# Substitutions in a nanobody designed against a DUF4258 protein

The target was a DUF4258 domain-containing protein from the Parcubacteria group.

Target sequence: MDNSDIKIEFTRHALRKLNHRNIKRRDAIITALNPENVVLENNKFCAYKKHGKFYLKVVFRKLGNVLIIIAVHLADKVK

Starting nanobody, numbered sequentially along its chain: DVQLQASGGGSVQAGGSLRLSCVASQNISDFITMGWYRQVPGSQRERVALISSVVIFYAGSVEGRFTISRDNAKNSIYLQMNNLKPEDSAVYYCRAFDDRDYWGQGTQVTVSS

Predicted starting complex, target first:
Amino acid sequence: MDNSDIKIEFTRHALRKLNHRNIKRRDAIITALNPENVVLENNKFCAYKKHGKFYLKVVFRKLGNVLIIIAVHLADKVK
Amino acid sequence: DVQLQASGGGSVQAGGSLRLSCVASQNISDFITMGWYRQVPGSQRERVALISSVVIFYAGSVEGRFTISRDNAKNSIYLQMNNLKPEDSAVYYCRAFDDRDYWGQGTQVTVSS
């Protein structure tokens, strides 16, 4: 993802969830940038992409030229 | 492999407008990002604008004057360039990224005073 030319930061919470669930940072970044579905909730983007038999849900916001990944979850369904 | 064909460059007076187009040889929904870069001889390519299916980023020097857009049905991205300045003169390159970089040939933009 270094060659995406987008500055991406993860919150401490998001990093803990990635590590706990053994989810790669790359998969979270791809989900945020190229989701199958995205919705706006509470001024944040909630992006979804298929991840095995589940969906990876990535909550993020854009701050200037930085994309901040706030949370990562595994979900059974989109939304 | 992936081919990107950029077009729409030309010569224009300062304050004018141009619209660049880039057509990809495959579905652009498969790319993580696409964008426009520019290069003046002797300098490195610089990012002008990036677009994903969710977010758009601009270089500060073009924000408010340039607009990137995409049309998945036409496998294309566009750069609408308004209020052009002589310092916008460069070769403009289309880029696509899917963990590999793909570059178009470039299209010359020349803005005269």
């Amino acid at each position: 993802m270094d060659n995406s030319d987008i500055k991406i930061e993860f919150t401490r919470h998001a990093l803990r969830k990635l590590n706990h669930r053994n989810i790669k940072r790359r998969d979270a970044i791809i989900t945020a940038l190229n989701p199958e579905n995205v919705v706006l909730e509470n001024n944040k983007f909630c992006a979804y992409k298929k991840h095995g038999k589940f969906y990876l849900k990535v909550v993020f916001r854009k701050l200037g030229n930085v994309l901040i990944i706030i949370a990562v979850h595994l979900a059974d369904k989109v939304k | 492999d992936v081919q990107l064909q950029a077009s729409g460059g030309g010569s224009v007076q300062a304050g004018g407008s141009l619209r660049l187009s880039c057509v990809a040889s495959q579905n652009i929904s498969d790319f993580i990002t696409m964008g426009w870069y520019r290069q003046v001889p002797g300098s490195q390519r610089e990012r002008v604008a990036l677009i994903s299916s969710v977010v758009i980023f601009y270089a500060g020097s073009v924000e408010g004057r340039f607009t990137i857009s995409r049309d998945n049905a036409k496998n294309s991205i566009y750069l609408q360039m308004n209020n052009l300045k002589p310092e916008d003169s460069a070769v403009y390159y289309c880029r696509a990224f899917d963990d590999r970089d793909y570059w178009g040939q470039g299209t010359q933009v020349t803005v005269s005073s």

All structures and binding outcomes described here were computed predictions, and none was measured.

## CDR1 and CDR2 along the target surface

The first mutant carried D30L in CDR1, where the binder's aspartate only grazed target N34. It was predicted to come out far behind the starting design, which remained the current lead. No reliable binding pose emerged, and so faint an original contact did not explain so large a loss.

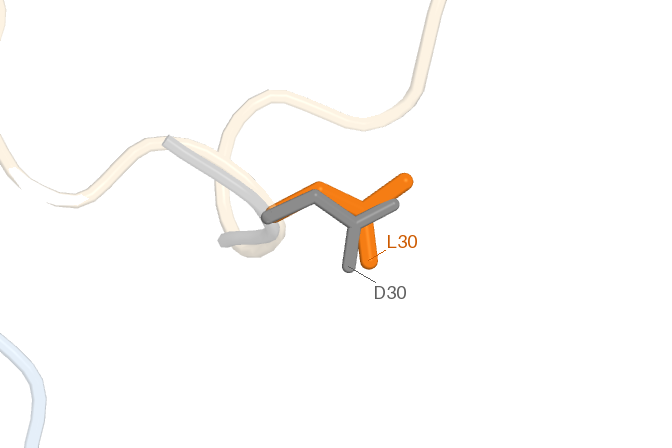
D30L is laid onto the earlier design's pose, with the old side chain gray and the new one orange; target residues, blue in the close-ups, are too distant to be drawn here. Each close-up shows one of several predicted models, with close polar atoms joined by dashes; the text follows the consensus of the predictions, so the two can differ.

F57Y added a hydroxyl to a CDR2 ring that rested against target I6, K62 and N65. The predicted outcome was a steep decline in binding. The mutant could not be placed with confidence, which suggested that this site had no room or suitable partner for a polar group at the ring's tip.

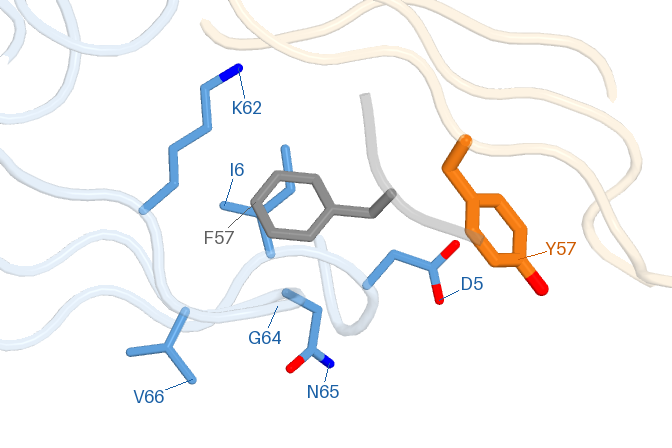
F57Y is shown with target D5, I6, K62, G64, N65 and V66.

S53Y replaced a CDR2 serine that hydrogen-bonded to the backbone of target L33. This mutant was expected to bind far worse, and it had no convincing pose. A serine hydroxyl lies close to its own main chain, so the much longer tyrosine probably could not make the same bond without pushing the proteins apart.

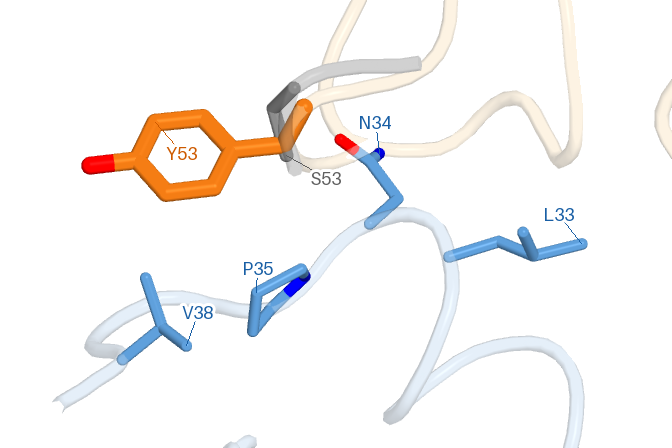
S53Y is shown with target L33, N34, P35 and V38.

Back in CDR1, I32L moved the branch point of a side chain that lay against target M1 and L33. The prediction put it about level with the current lead, and it was not kept. Leucine still touched target M1 but exchanged L33 for I30, apparently trading one hydrophobic contact for a comparable one.

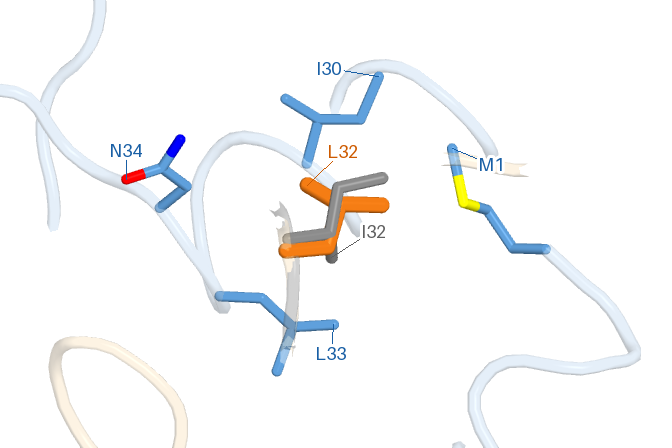
I32L is shown with target M1, I30, L33 and N34.

## Around the target's N-terminal loop

R95D reversed the charge of a CDR3 residue that hydrogen-bonded to the backbone of target N3. The computed result was a large drop in binding, with no dependable pose. Aspartate cannot donate that bond, and its charge may also have been unwelcome near target D5.

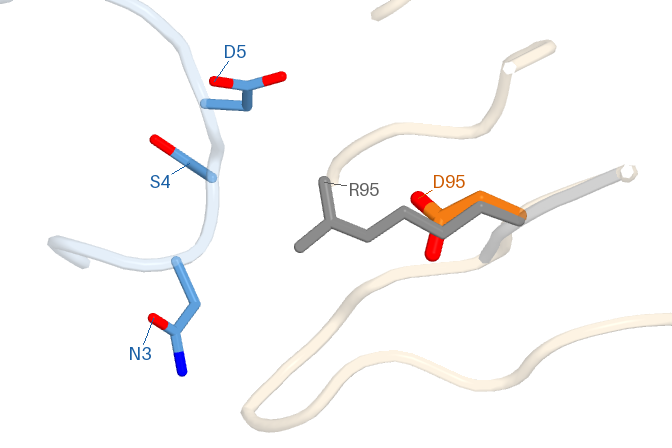
R95D is laid onto the earlier design's pose beside target N3, S4 and D5.

T33L changed a CDR1 threonine that only brushed target S4, I6 and L33. The mutant was predicted to bind better and became the current lead. The new leucine packed against those same residues, probably because its longer, nonpolar side chain reached a largely hydrophobic patch that threonine had left poorly covered. T33L was carried forward.

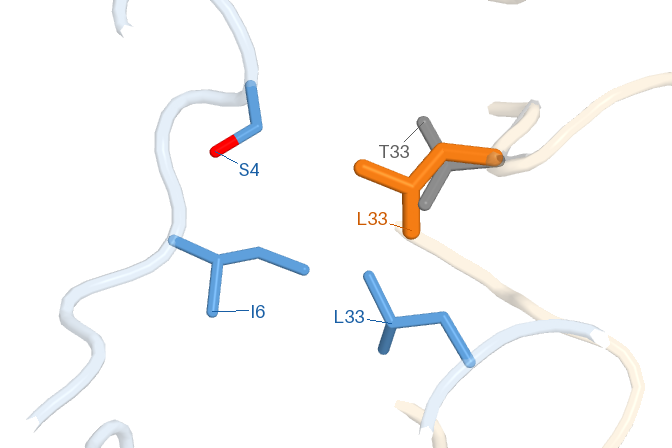
The binder's T33L is shown with target S4, I6 and L33.

On that background, R95I put a branched hydrophobic residue in place of the arginine bonded to the backbone of target N3. It came out far behind the current lead in the prediction, without a trustworthy pose. Isoleucine is uncharged, so repulsion alone could not account for the losses at this position.

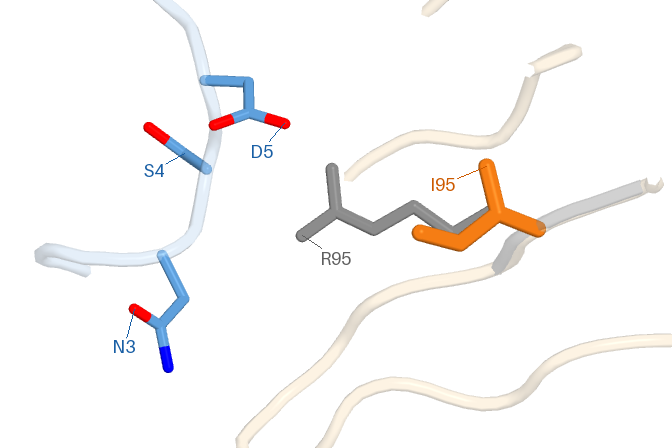
R95I is laid onto the earlier design's pose beside target N3, S4 and D5.

R95T exchanged the same arginine, with its bond to target N3, for a small polar residue. The outcome was a sharp fall in predicted binding, and the complex was again uncertain. Acidic, hydrophobic and polar replacements had all fared badly, suggesting that the site needed arginine's reach, its positive charge or both.

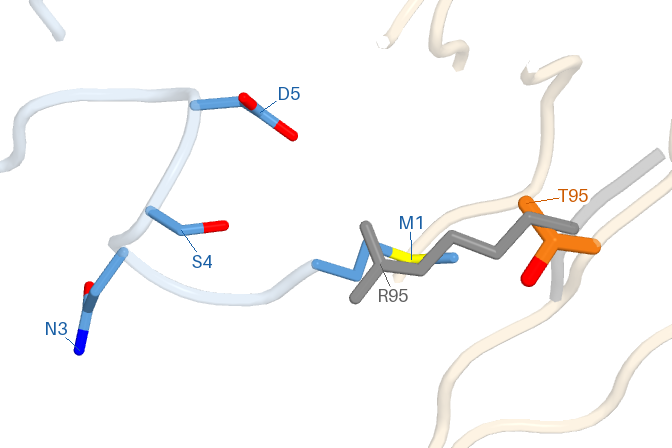
R95T is shown with target M1, N3, S4 and D5.

Further along CDR3, D101T removed a charge from a position in marginal contact with target N3. The mutant was expected to bind about as well as the current lead and was not adopted. Threonine made no lasting target contact, and binder L33 lost its packing against target S4. Neither contact appeared essential.

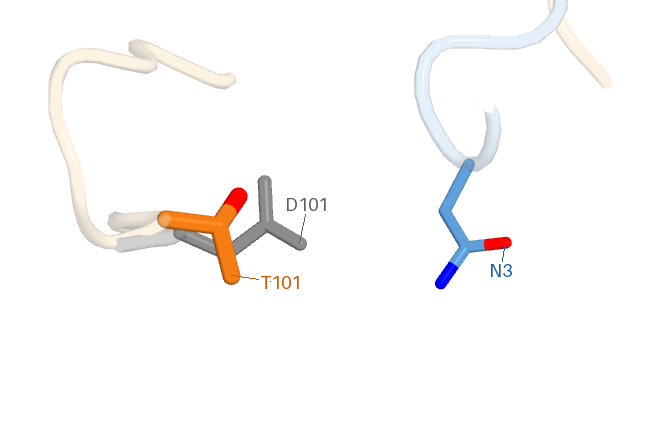
D101T is shown with target N3.

F97Y added a hydroxyl to the CDR3 ring lying against target N3 and S4. It was computed to finish roughly level with the current lead, which stayed in place. The tyrosine held no consistent contact with the target, so the original packing may have contributed little. The same chemical change had been far more costly at binder position 57, a reminder that tolerance depends on surroundings.

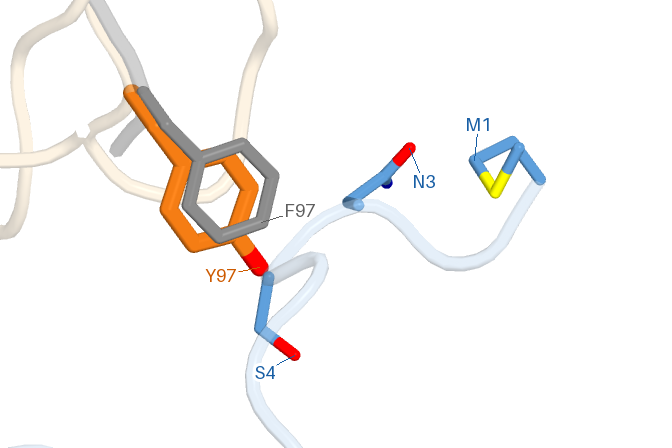
F97Y is shown with target M1, N3 and S4.

## The CDR1 and CDR3 edges of the interface

F31R placed a flexible, charged side chain in CDR1, where phenylalanine had scarcely reached target N34. The result was a severe decline in predicted binding, and no credible pose was found. The target contacts did not explain this. The ring may have supported the shape of its own loop.

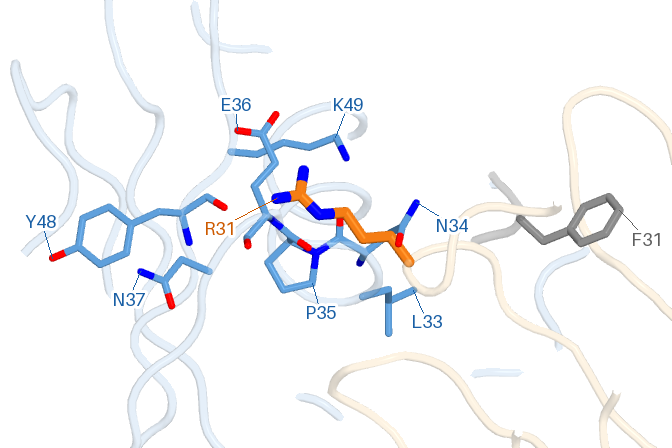
F31R is laid onto the earlier design's pose near target residues including L33, N34, P35 and E36.

D101A trimmed the CDR3 aspartate that skimmed target N3 down to a methyl side chain. This mutant was predicted to bind better and became the current lead, carrying both T33L and D101A. Alanine itself had no stable target contact. Elsewhere, binder I32 gained packing against target N34 and binder F97 against target D5, while binder L33 lost it with target S4 and binder L50 with target D5.

The benefit was probably indirect, through a resettling of the interface. Charge removal alone was an unlikely explanation, since threonine had also removed the charge without a gain.

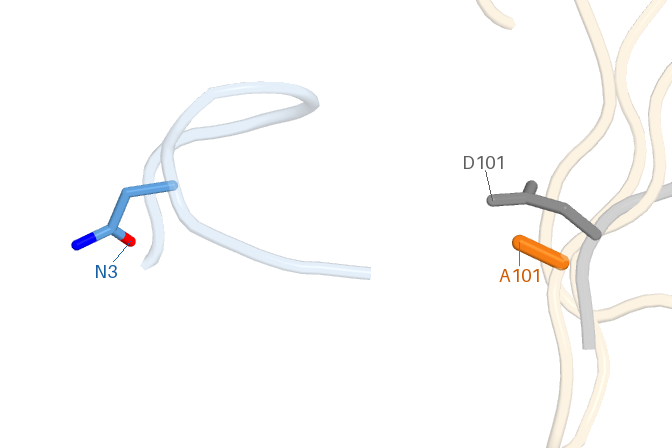
D101A is shown with target N3.

## CDR2 at the target's strands and neighboring surface

V54E introduced a carboxylate where the binder's valine nestled against target P35, F45 and F60. The prediction placed it far behind the current lead, with no well-defined pose. Burying a charge among proline and aromatic rings would probably cost glutamate its bound water and offer little in return.

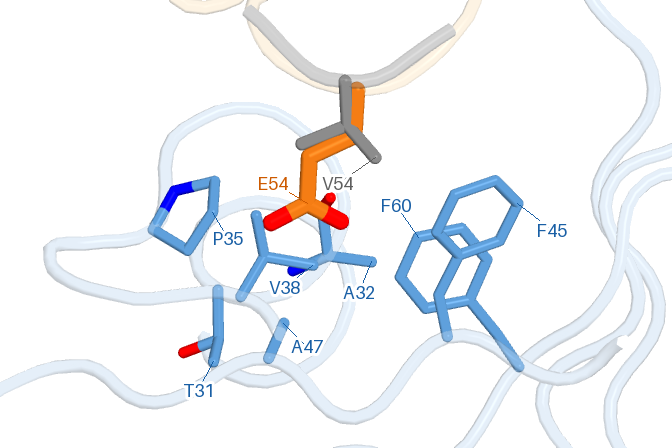
V54E is laid onto the earlier design's pose among target residues including P35, V38, F45 and F60.

V55W enlarged the adjacent binder valine, which touched target F45 and K62. The modelled outcome was a decline in binding. Tryptophan kept those contacts, reached target L33 and F60, and hydrogen-bonded to the backbone of target A32.

Other contacts shifted too. Binder I32 exchanged its packing against target N34 for a backbone hydrogen bond, while binder L33 and L50 gained packing against target L33 and I6, respectively. The hydrogen bonds from binder S29 to target N34 and from binder R47 to target D5 disappeared. The bulky ring seemed to have won its local contacts at the expense of the overall fit.

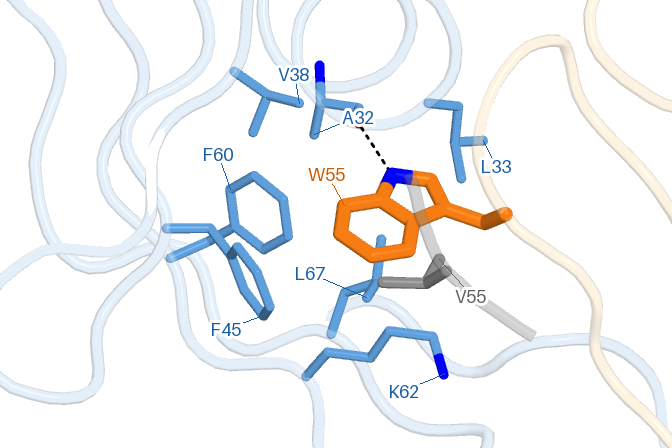
V55W is shown with target residues including A32, L33, F45, F60 and K62.

S52D replaced a binder serine that sat against target L33 and hydrogen-bonded to its backbone. The mutant was expected to bind far worse, and its position on the target was unresolved. If serine donated its bond to a backbone carbonyl, aspartate would have removed the donor and set a negative charge beside that oxygen.

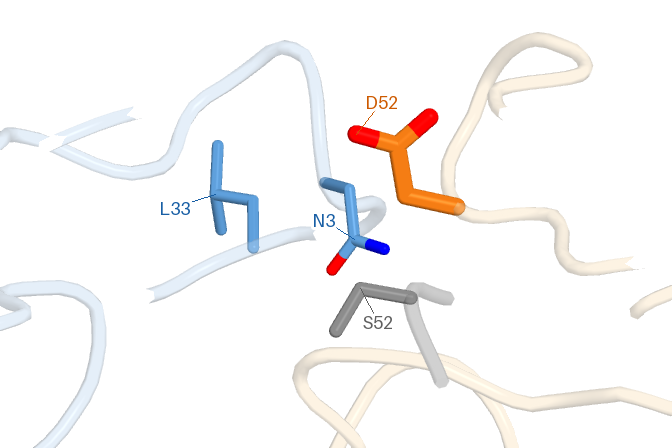
S52D is shown with target N3 and L33.

L50F put an aromatic ring at a binder position that by then only lightly touched target D5 and I6. It was predicted to fall far behind the current lead and gave no reliable pose. Light contact need not mean spare room, and the rigid ring may have crowded the target loop or nearby binder residues.

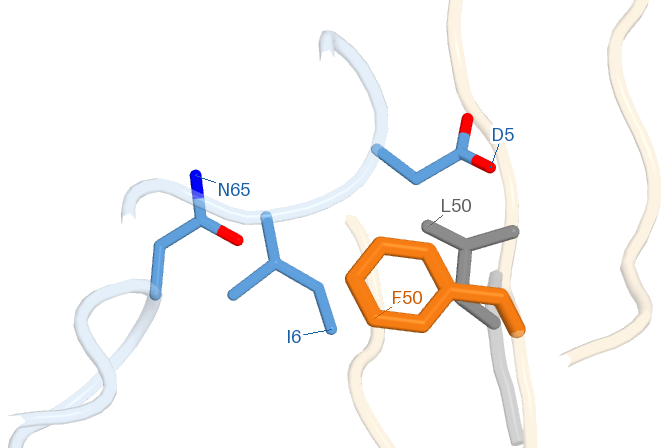
L50F is shown with target D5, I6 and N65.

## The interface as a whole

The best design carried T33L and D101A. It was predicted to bind far better than the starting nanobody, although confidence in its modelled interface was moderate.

Final sequence: DVQLQASGGGSVQAGGSLRLSCVASQNISDFILMGWYRQVPGSQRERVALISSVVIFYAGSVEGRFTISRDNAKNSIYLQMNNLKPEDSAVYYCRAFDDRAYWGQGTQVTVSS

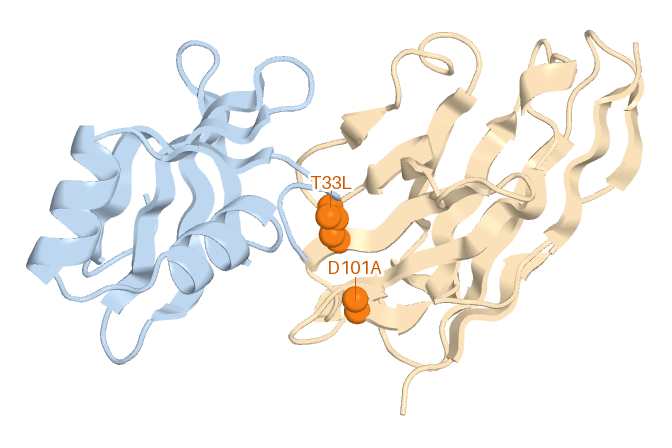
The final complex is shown with the target pale blue, the binder pale orange and the side chains of T33L and D101A as orange spheres.

In this model, CDR2 carried much of the interface. Binder S52 and S53 bonded to the backbone of target L33, while the backbones of binder I56 and Y58 bonded to target K62 and N65. Binder V54 and V55 together covered target P35, F45, F60 and K62, and binder F57 lay against target I6, K62, N65 and L67.

Target D5 was held by hydrogen bonds from framework Y37 and R47 and by a salt bridge from binder R95, which had earlier bonded to target N3. Binder F97 rested against target M1 and D5, and binder D99 paired with target R26. In CDR1, S29 and I32 met target N34, with I32 also touching target I30.

For this target, the predictions favored a binder with small hydroxyl side chains at 52 and 53, compact hydrophobic ones at 54 and 55, phenylalanine at 57 and arginine at 95. They also favored leucine at 33 and alanine at 101, although neither was a steady target contact in the final model. Conservative substitutions at 32 and 97 were tolerated without gain. The predictions argued against negative charge at 52, 54 or 95, against extra bulk at 50, 53, 55 or 57, and against assuming that binder residues with little target contact, such as D30 and F31, were free to change.